The target is copper resistance protein C from Idiomarinaceae. The binding site spans several beta strands and their neighbouring loops, and the binder is a helical miniprotein of 93 residues.

Target sequence: MKNLLKVALGAAMLLSISAHAHDELISSTPGDGTLLTASPSQIKLTFSGEVRLISVELLSDSGDTQALDFTMSRTAQAVKEIPVADDLSAGTYTVEWRAMSSDSHRMSGAFSFEVK

Starting binder sequence: SLLEEEIEKYGGNPTSKQIFDILIKVLKERIKKEGLSEEVKKQAEEELKKLLKKQIPDDEEETFPPEMIMLILEIYVRRIDRRIEQIIRKANQ

Folding the sequences together gives this model.
């Protein structure tokens, strides 16, 4: 058999270390890359575990910030629903988020959606 | 860094209210440096204070985990700077 077994054992050790790693964003509403026919009323973020969400920004194509009703929580949560303050006009929007995992890793990400 | 110096004033462990106060100080310093009219500066300060008051909890004297404090400050200073840049851009239109 090939030397793939050595790589598999090394990967298992890395996976064991990664099993103590930070959580990740597993889904969002709106979903990444989706086209909506109406302005969303909220942004929903779902993480694989509880995280402390620090910042969420909604940006238009020009990079202008759109209003969100967000208050940072000191408690960790796996799901966060964030109301969109104003109706969004047609265009492409990017959500940027920043968090800290329960085991104190910095986390960040972005996703985009379009409003028709 | 200036943020490390501010944190050290509170023994390395500022409360949620003290974090808000640090951000208000940074906000005012950033606006003061701009060559904007006094009316635009006042509007920018009022808007950014409203943003910070909404997004930073101010109802408790408890602290965040120490490793989280610098991250919070870094993120919100960057947001302050981004918003000031947007205000300047609009003022030049």
């Amino acid at each position: 058999m090939k030397n793939l077994l050595k790589v598999a054992l090394g990967a298992a050790m890395l996976l064991s270390i990664s099993a103590h790693a930070h959580d990740e964003l597993i889904s969002s509403t709106p979903g990444d890359g989706t086209l909506l026919t109406a302005s969303p009323s909220q942004i929903k973020l779902t993480f694989s575990g509880e995280v402390r969400l620090i910042s969420v920004e909604l940006l238009s194509d020009s990079g202008d910030t759109q209003a969100l009703d967000f208050t940072m929580s000191r408690t960790a949560q796996a799901v966060k629903e964030i109301p969109v303050a104003d109706d969004l006009s047609a265009g492409t929007y990017t959500v940027e988020w920043r968090a800290m995992s329960s085991d104190s890793h910095r986390m960040s990400g972005a996703f985009s959606f379009e409003v028709k | 860094s200036l943020l490390e110096e501010e944190i050290e004033k509170y023994g390395g462990n500022p409360t949620s209210k003290q974090i808000f106060d640090i951000l208000i100080k940074v906000l005012k310093e950033r606006i003061k440096k701009e060559g904007l009219s006094e009316e635009v500066k006042k509007q920018a300060e009022e808007e950014l204070k409203k943003l910070l008051k909404k997004q930073i909890p101010d109802d408790e004297e408890e602290t965040f985990p120490p490793e989280m404090i610098m991250l919070i400050l870094e993120i919100y200073v960057r947001r302050i700077d981004r918003r000031i840049e947007q205000i300047i851009r609009k003022a030049n239109q």

Structures and outcomes alike come from computer prediction, with no assay behind them.

At the start, the binder's fourth helix lies across the strands, with Met68, Leu71, Ile72, Ile75 and Tyr76 around target Ile54. Further along, binder Arg79 and Arg82 meet target Glu57. The end of the third helix and the following loop run beside the target loop from Asp69 to Arg74. Each trial alters the running best, initially this design, and is compared with it.

What does Pro57Leu/Asp59Thr/Leu71Phe do in trial 1? Result: it is predicted to be neutral, and the starting design stays. In the fourth helix, the larger Phe71 keeps leucine's contacts with target Ile54 and Arg106 and also reaches Met100. In the binder's loop, Leu57 loses proline's packing against target Met72 and Arg74, and Thr59 gives up a salt bridge to Arg74. Gains and losses may cancel.

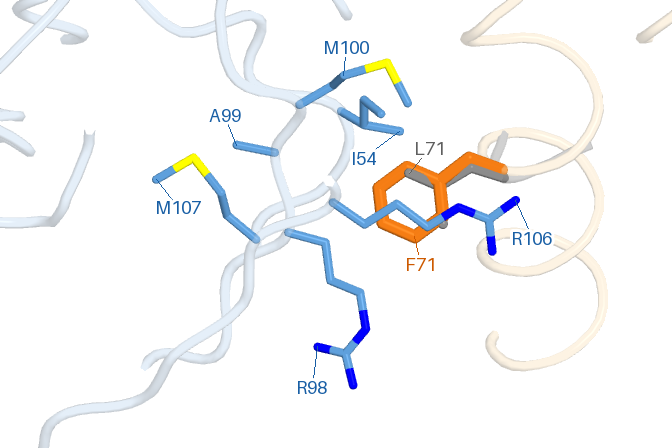
Leu71Phe near target Ile54, Met100 and Arg106, with the old side chain gray, the new one orange and target residues blue. Each close-up shows one of several predicted models, with close polar atoms joined by dashes; only those that persist from model to model count as bonds in the text.

How does Ile72Ala/Ile75Lys/Tyr76Leu fare in trial 2? Result: the binder is far less likely to bind, by the model, which finds no reliable placement for it. All three original side chains touch target Ile54, and Tyr76 also hydrogen bonds to its backbone. Removing bulk and adding charge probably disrupts this hydrophobic cluster, though no substitution can be blamed alone.

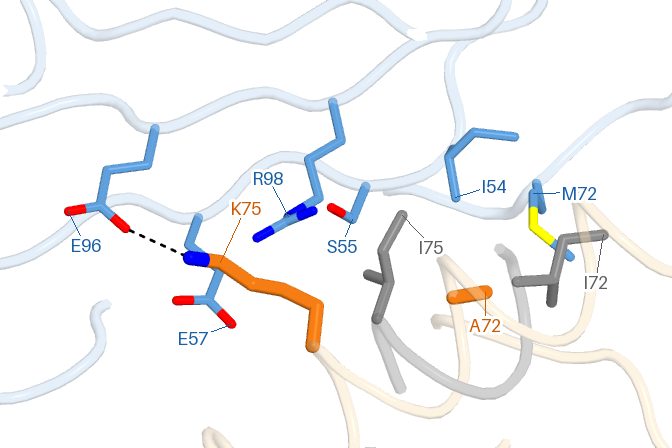
Ile75Lys and Ile72Ala with target Ile54, Met72 and Arg98.

In trial 3, what follows from Glu61Lys/Leu71Phe/Gln86Glu? Result: the modelled interface improves, and this becomes the running best. Phe71 again adds target Met100. Gln86 hydrogen bonded to the backbone of target Gly63; Glu86 instead bonds to Thr65 and its backbone, despite lying against the like-charged Asp64. Binder Arg82 now packs against target Glu57 and Leu59, while loop position 61 has no lasting contact with either side chain. The credit cannot be divided.

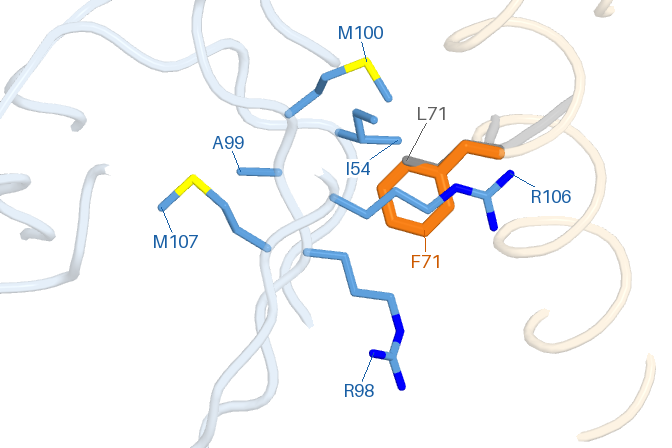
Leu71Phe beside target Ile54, Met100 and Arg106.

What about Glu62Gln/Met68Thr/Glu86Arg in trial 4? Result: the set is predicted to be tolerated, leaving the running best in place. Arg86 trades the bonds to target Thr65 for a salt bridge with Asp64 and a bond to the Ser62 backbone. Gln62 loses glutamate's salt bridge to target Arg74, and the short Thr68 only grazes Arg52, Ile54 and Met100, which methionine covered. The new charge pair may offset these losses.

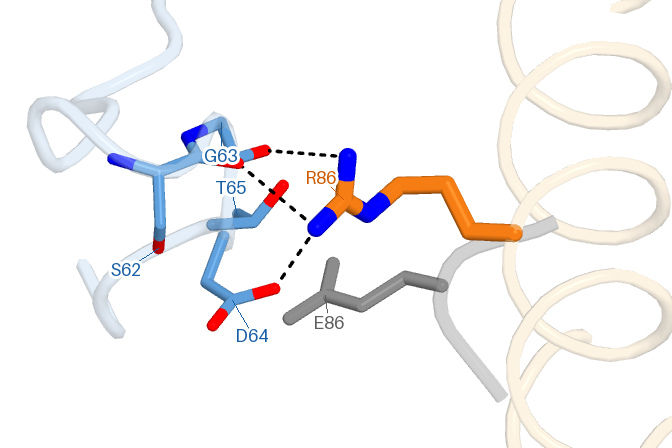
Glu86Arg beside target Ser62, Gly63, Asp64 and Thr65.

Where does Phe71Trp/Ile75Val/Arg89Glu lead in trial 5? Result: it is predicted to diminish binding and is dropped. Trp71 adds contact with target Arg98 and a hydrogen bond to the Ala99 backbone, and Val75 keeps isoleucine's partners. However, Glu89 loses the salt bridge to target Asp64, and binder Arg79 no longer bonds to target Ser55. The bulky indole may shift the helix, but the contacts do not settle the cause.

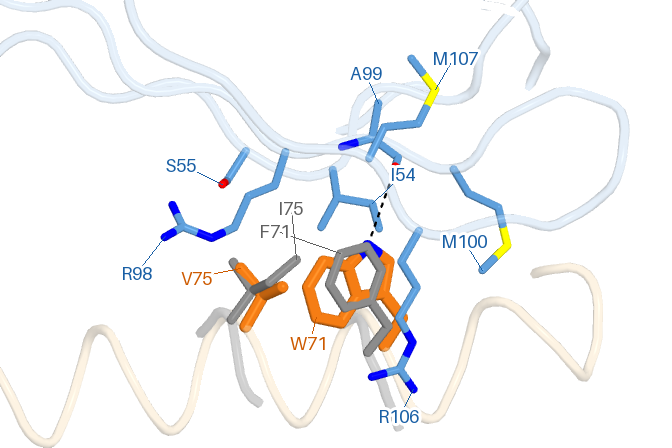
Phe71Trp and Ile75Val among target Ile54, Arg98, Ala99, Met100 and Arg106.

How does the model judge Arg79Val/Arg83Glu/Glu86Ala in trial 6? Result: predicted binding is about unchanged, so the running best stands. Val79 forfeits a salt bridge to target Glu57 and a hydrogen bond to Ser55. Ala86 cannot bond to target Thr65, but Glu83, a helical turn away, now does. One carboxylate seems able to stand in for the other.

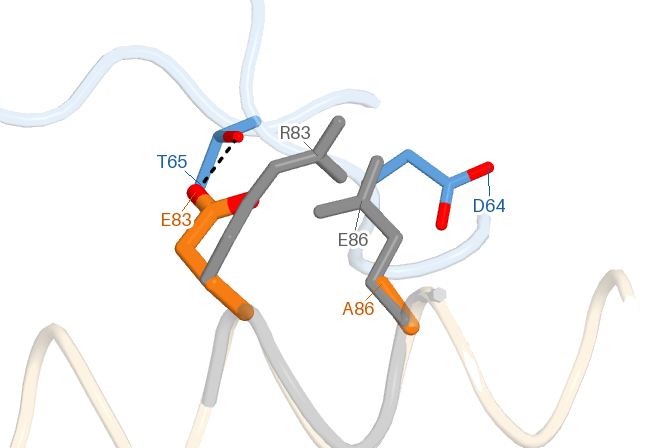
Glu86Ala and Arg83Glu near target Asp64 and Thr65.

What happens with Gln55Glu/Arg79Val/Arg89Leu in trial 7? Result: the combination is predicted to be neutral and is not kept. Glu55, in the third helix, rests on target Phe70 and bonds to Met72 backbone to backbone, just as glutamine did. Val79 and Leu89 lose their salt bridges to target Glu57 and Asp64, while binder Tyr76 gains packing on target Ser55 and Met72. Neither bridge appears essential.

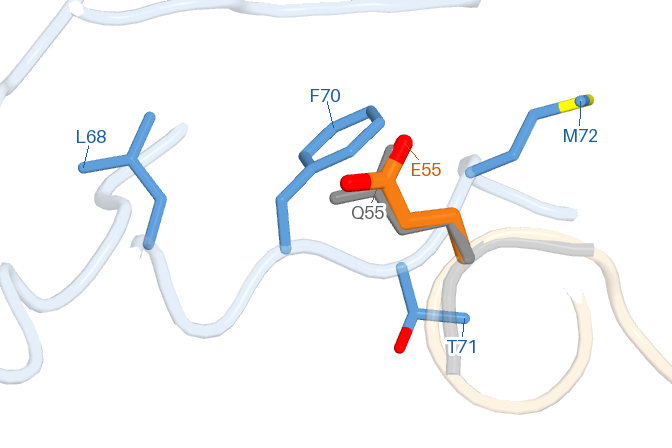
Gln55Glu alongside target Phe70, Thr71 and Met72.

What comes of Lys54Arg/Arg79Lys/Arg83Asn in trial 8? Result: the modelled interface holds level, and the running best remains. Arg54 loses lysine's salt bridge to target Asp69 but keeps its backbone hydrogen bond to Thr71. Lys79 still meets target Ser55 and Glu57, without the salt bridge, and Asn83 merely brushes Thr65, as arginine did. These charge pairs seem to contribute little.

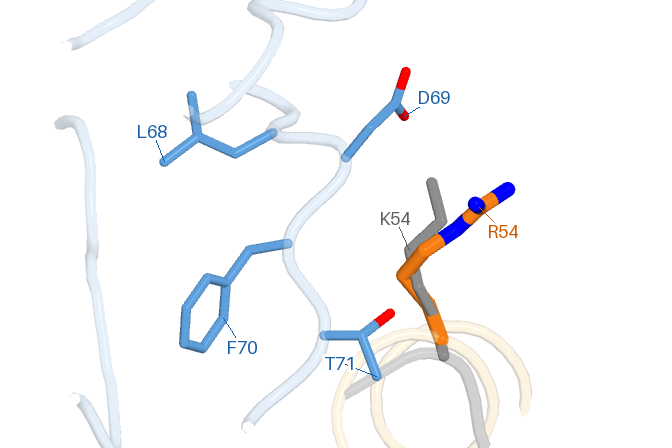
Lys54Arg beside target Asp69 and Thr71.

And Gln55Glu/Glu62Ile/Arg89Glu, in trial 9? Result: the design is about as likely to bind, by the model, and is set aside. Glu55 preserves glutamine's contacts. Ile62 lies against target Arg74 without a salt bridge, and Glu89 lets go of Asp64. Since Arg89Glu is tolerated here, suspicion for trial 5 shifts toward Trp71 or Val75.

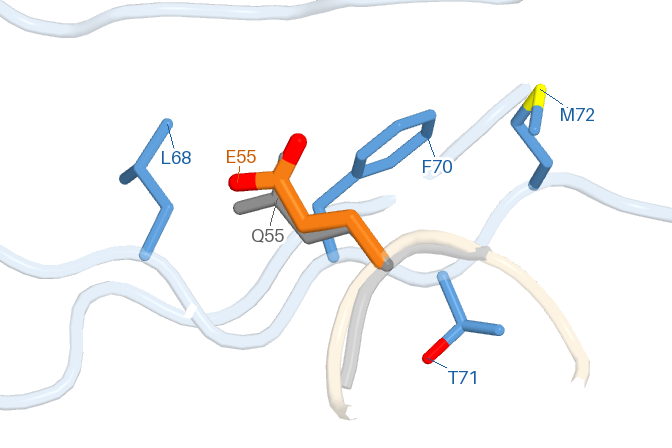
Gln55Glu near target Phe70 and Met72.

What is the effect of Gln55Glu/Phe71Tyr/Arg79Ile in trial 10? Result: it is predicted to boost binding and becomes the running best. Tyr71 retains the ring's packing on target Ile54, Met100 and Arg106 and adds a hydrogen bond to the Met107 backbone, a natural use for its hydroxyl. Ile79 replaces arginine's polar bonds with packing alone against target Glu57, and binder Tyr76 settles onto target Ser55 and Met72. Glu55 keeps the same partners. Any of the three may contribute.

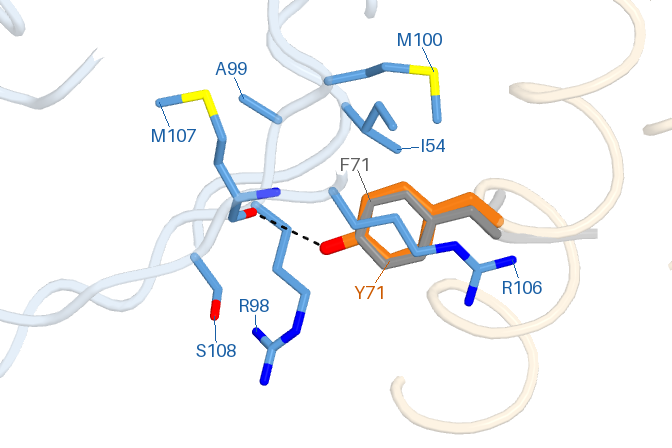
Phe71Tyr with target Ile54, Met100, Arg106 and Met107.

What does trial 11 show with Glu29Lys/Glu60Asp/Tyr71Phe? Result: the set is predicted to be neutral, and the running best keeps Tyr71. Binder positions 29 and 60 make no stable target contact before or after. Phe71 loses the bond to target Met107 but keeps the packing, so the hydroxyl alone is unlikely to explain the gain in trial 10.

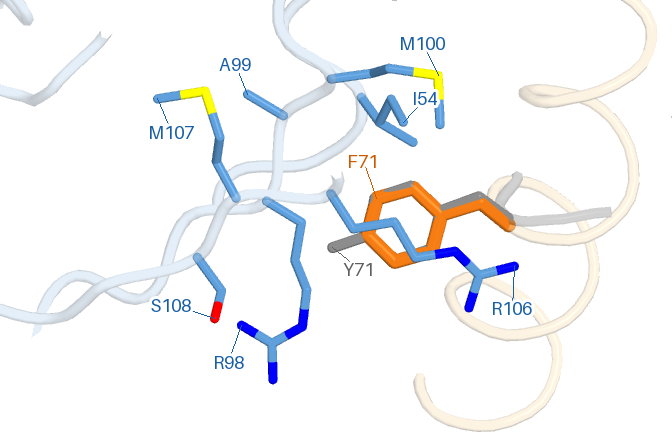
Tyr71Phe near target Ile54, Met100, Arg106 and Met107.

How does Tyr71Ile/Ile75Gln/Tyr76Ile turn out in trial 12? Result: it is predicted to be severely damaging, with no dependable bound structure. The substitutions remove the rings that bond to the backbones of target Met107 and Ile54, and put a polar amide where isoleucine met Ile54 and Arg98. As in trial 2, positions 75 and 76 change together, suggesting that this central patch anchors the binder.

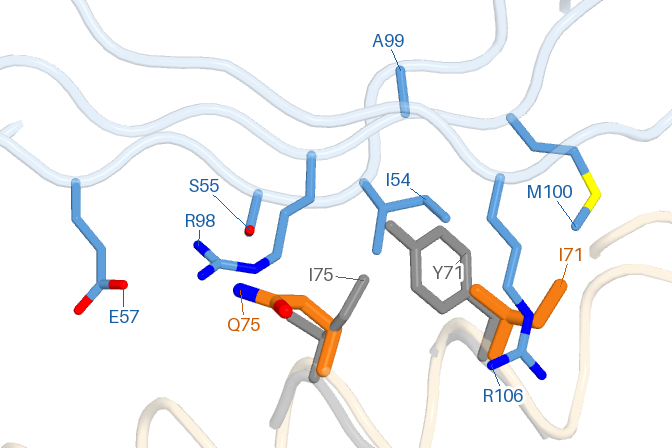
Tyr71Ile and Ile75Gln, laid onto the earlier design's pose, near target Ile54, Arg98 and Met100.

What does Glu62Arg/Phe64Met/Glu86Gln bring in trial 13? Result: it is predicted to be tolerated, without displacing the running best. Arg62 puts like charge beside target Arg74 in place of a salt bridge, and Met64 keeps Arg74 but loses Met72. Gln86 still hydrogen bonds to target Thr65 and adds the Gly63 backbone, so these bonds need no negative charge.

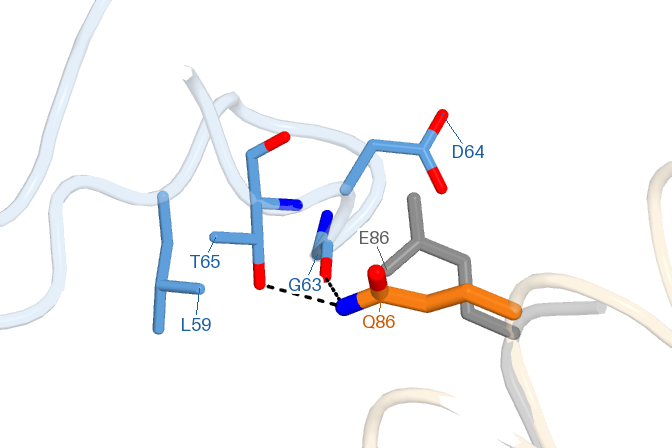
Glu86Gln beside target Gly63, Asp64 and Thr65.

In trial 14, how does Ile56Lys/Pro57Gly/Glu67Arg perform? Result: the modelled interface deteriorates, and the variant is discarded. Arg67 loses glutamate's hydrogen bond to target Ser104. Gly57 abandons target Met72, and Lys56 only skims Arg74. Binder residues 54 and 55 also lose their backbone bonds to target Thr71 and Met72. Exchanging rigid proline for flexible glycine, next to a new charge, may loosen this stretch.

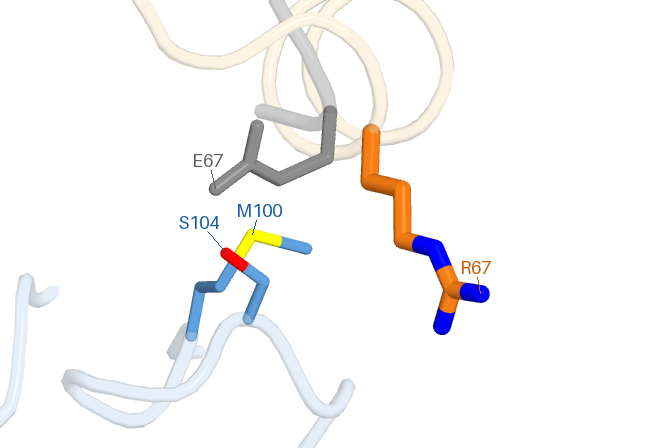
Glu67Arg near target Met100 and Ser104.

What results from Glu55Asp/Ile72Arg/Arg82Lys in trial 15? Result: the set is predicted to be strongly deleterious and is rejected. Arg72 keeps target Met72 but leaves Ile54, and binder Tyr76 loses its bond to the Ile54 backbone. The shorter Asp55 hardly reaches target Phe70, and the backbone bonds to Thr71 and Met72 disappear. Lys82 retains salt bridges to target Glu57 and Glu96 but loses arginine's packing. Charge in the hydrophobic cluster is a plausible cause, though not an isolated one.

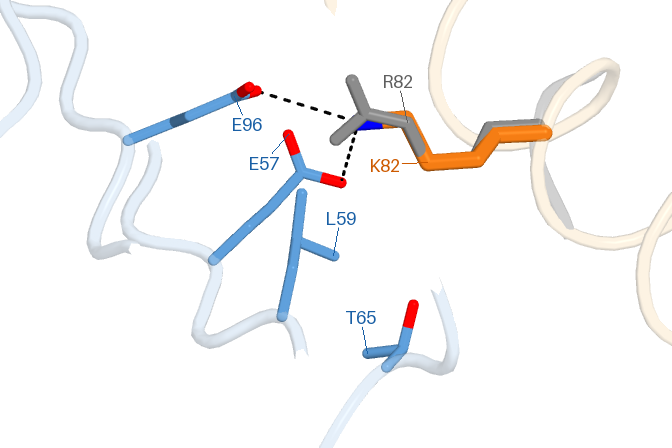
Arg82Lys with target Glu57, Leu59 and Glu96.

Where does Lys54Glu/Glu62Gly/Arg78Ala leave the design in trial 16? Result: predicted binding barely moves, and the running best stays. Glu54 loses the salt bridge to target Asp69, yet its backbone still bonds to Thr71. Gly62 makes a backbone bond to target Arg74, whose salt bridge passes to binder Asp59. Ala78 removes a positive charge near target Arg98, with no net benefit evident.

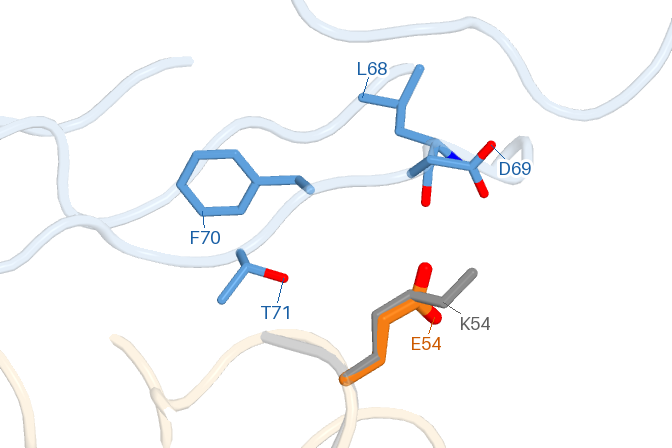
Lys54Glu beside target Asp69 and Thr71.

What does Glu55Gln/Ile75Thr/Glu86Gln do in trial 17? Result: it is predicted to be neutral and is not adopted. Gln55 keeps glutamate's contacts, and Gln86 bonds to target Gly63 and Thr65. Thr75, branched like isoleucine, still packs against target Ile54 and Arg98 and adds a hydrogen bond to Arg98. Position 75 can apparently accept a small polar residue when its neighbours are intact.

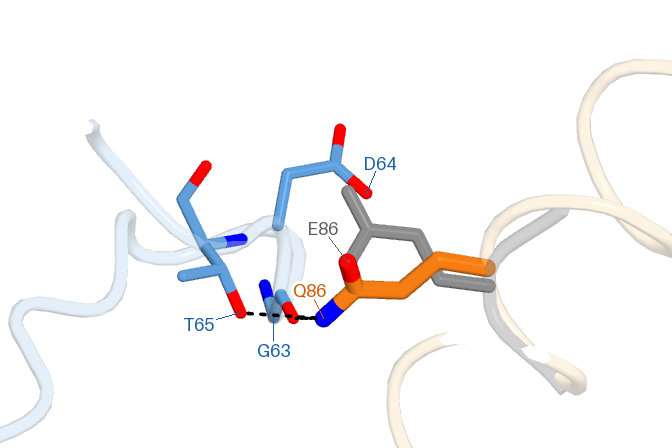
Glu86Gln near target Gly63, Asp64 and Thr65.

The best design overall comes from trial 10 and carries Gln55Glu/Glu61Lys/Leu71Tyr/Arg79Ile/Gln86Glu relative to the start. It is predicted to bind better than the starting design, with a confidently modelled interface.

Final binder sequence: SLLEEEIEKYGGNPTSKQIFDILIKVLKERIKKEGLSEEVKKQAEEELKKLLKKEIPDDEKETFPPEMIMYILEIYVRIIDRRIEEIIRKANQ

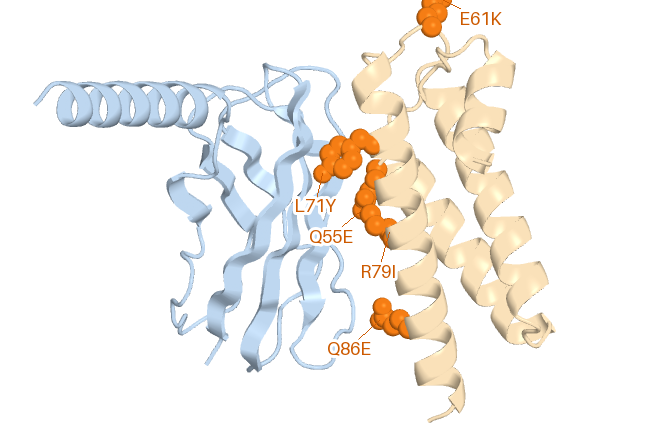
The whole final complex, with the target pale blue, the binder pale orange and side chains that differ from the start as orange spheres.

What, then, does this target want? The predictions favor a largely hydrophobic helix face over target Ile54: Tyr or Phe at binder position 71, Ile72, a branched Ile or Thr at 75, and Tyr76 bonding to the target backbone. They also favor backbone hydrogen bonds from binder positions 54 and 55 to target Thr71 and Met72, with Glu or Gln at 55 resting on Phe70. The best design supports these with Glu67 at target Ser104, Ile79 against Glu57, Arg82 between Glu57 and Glu96, and Glu86 at Thr65, where Gln also serves. Charges at binder positions 54, 62, 79 and 89 appear negotiable.

Because substitutions come in groups, the warnings apply to combinations. The predictions disfavor stripping several side chains from the Ile54 cluster or placing long charged ones within it, pairing Trp71 with Val75, and changes that break the backbone bonds to target Thr71 and Met72.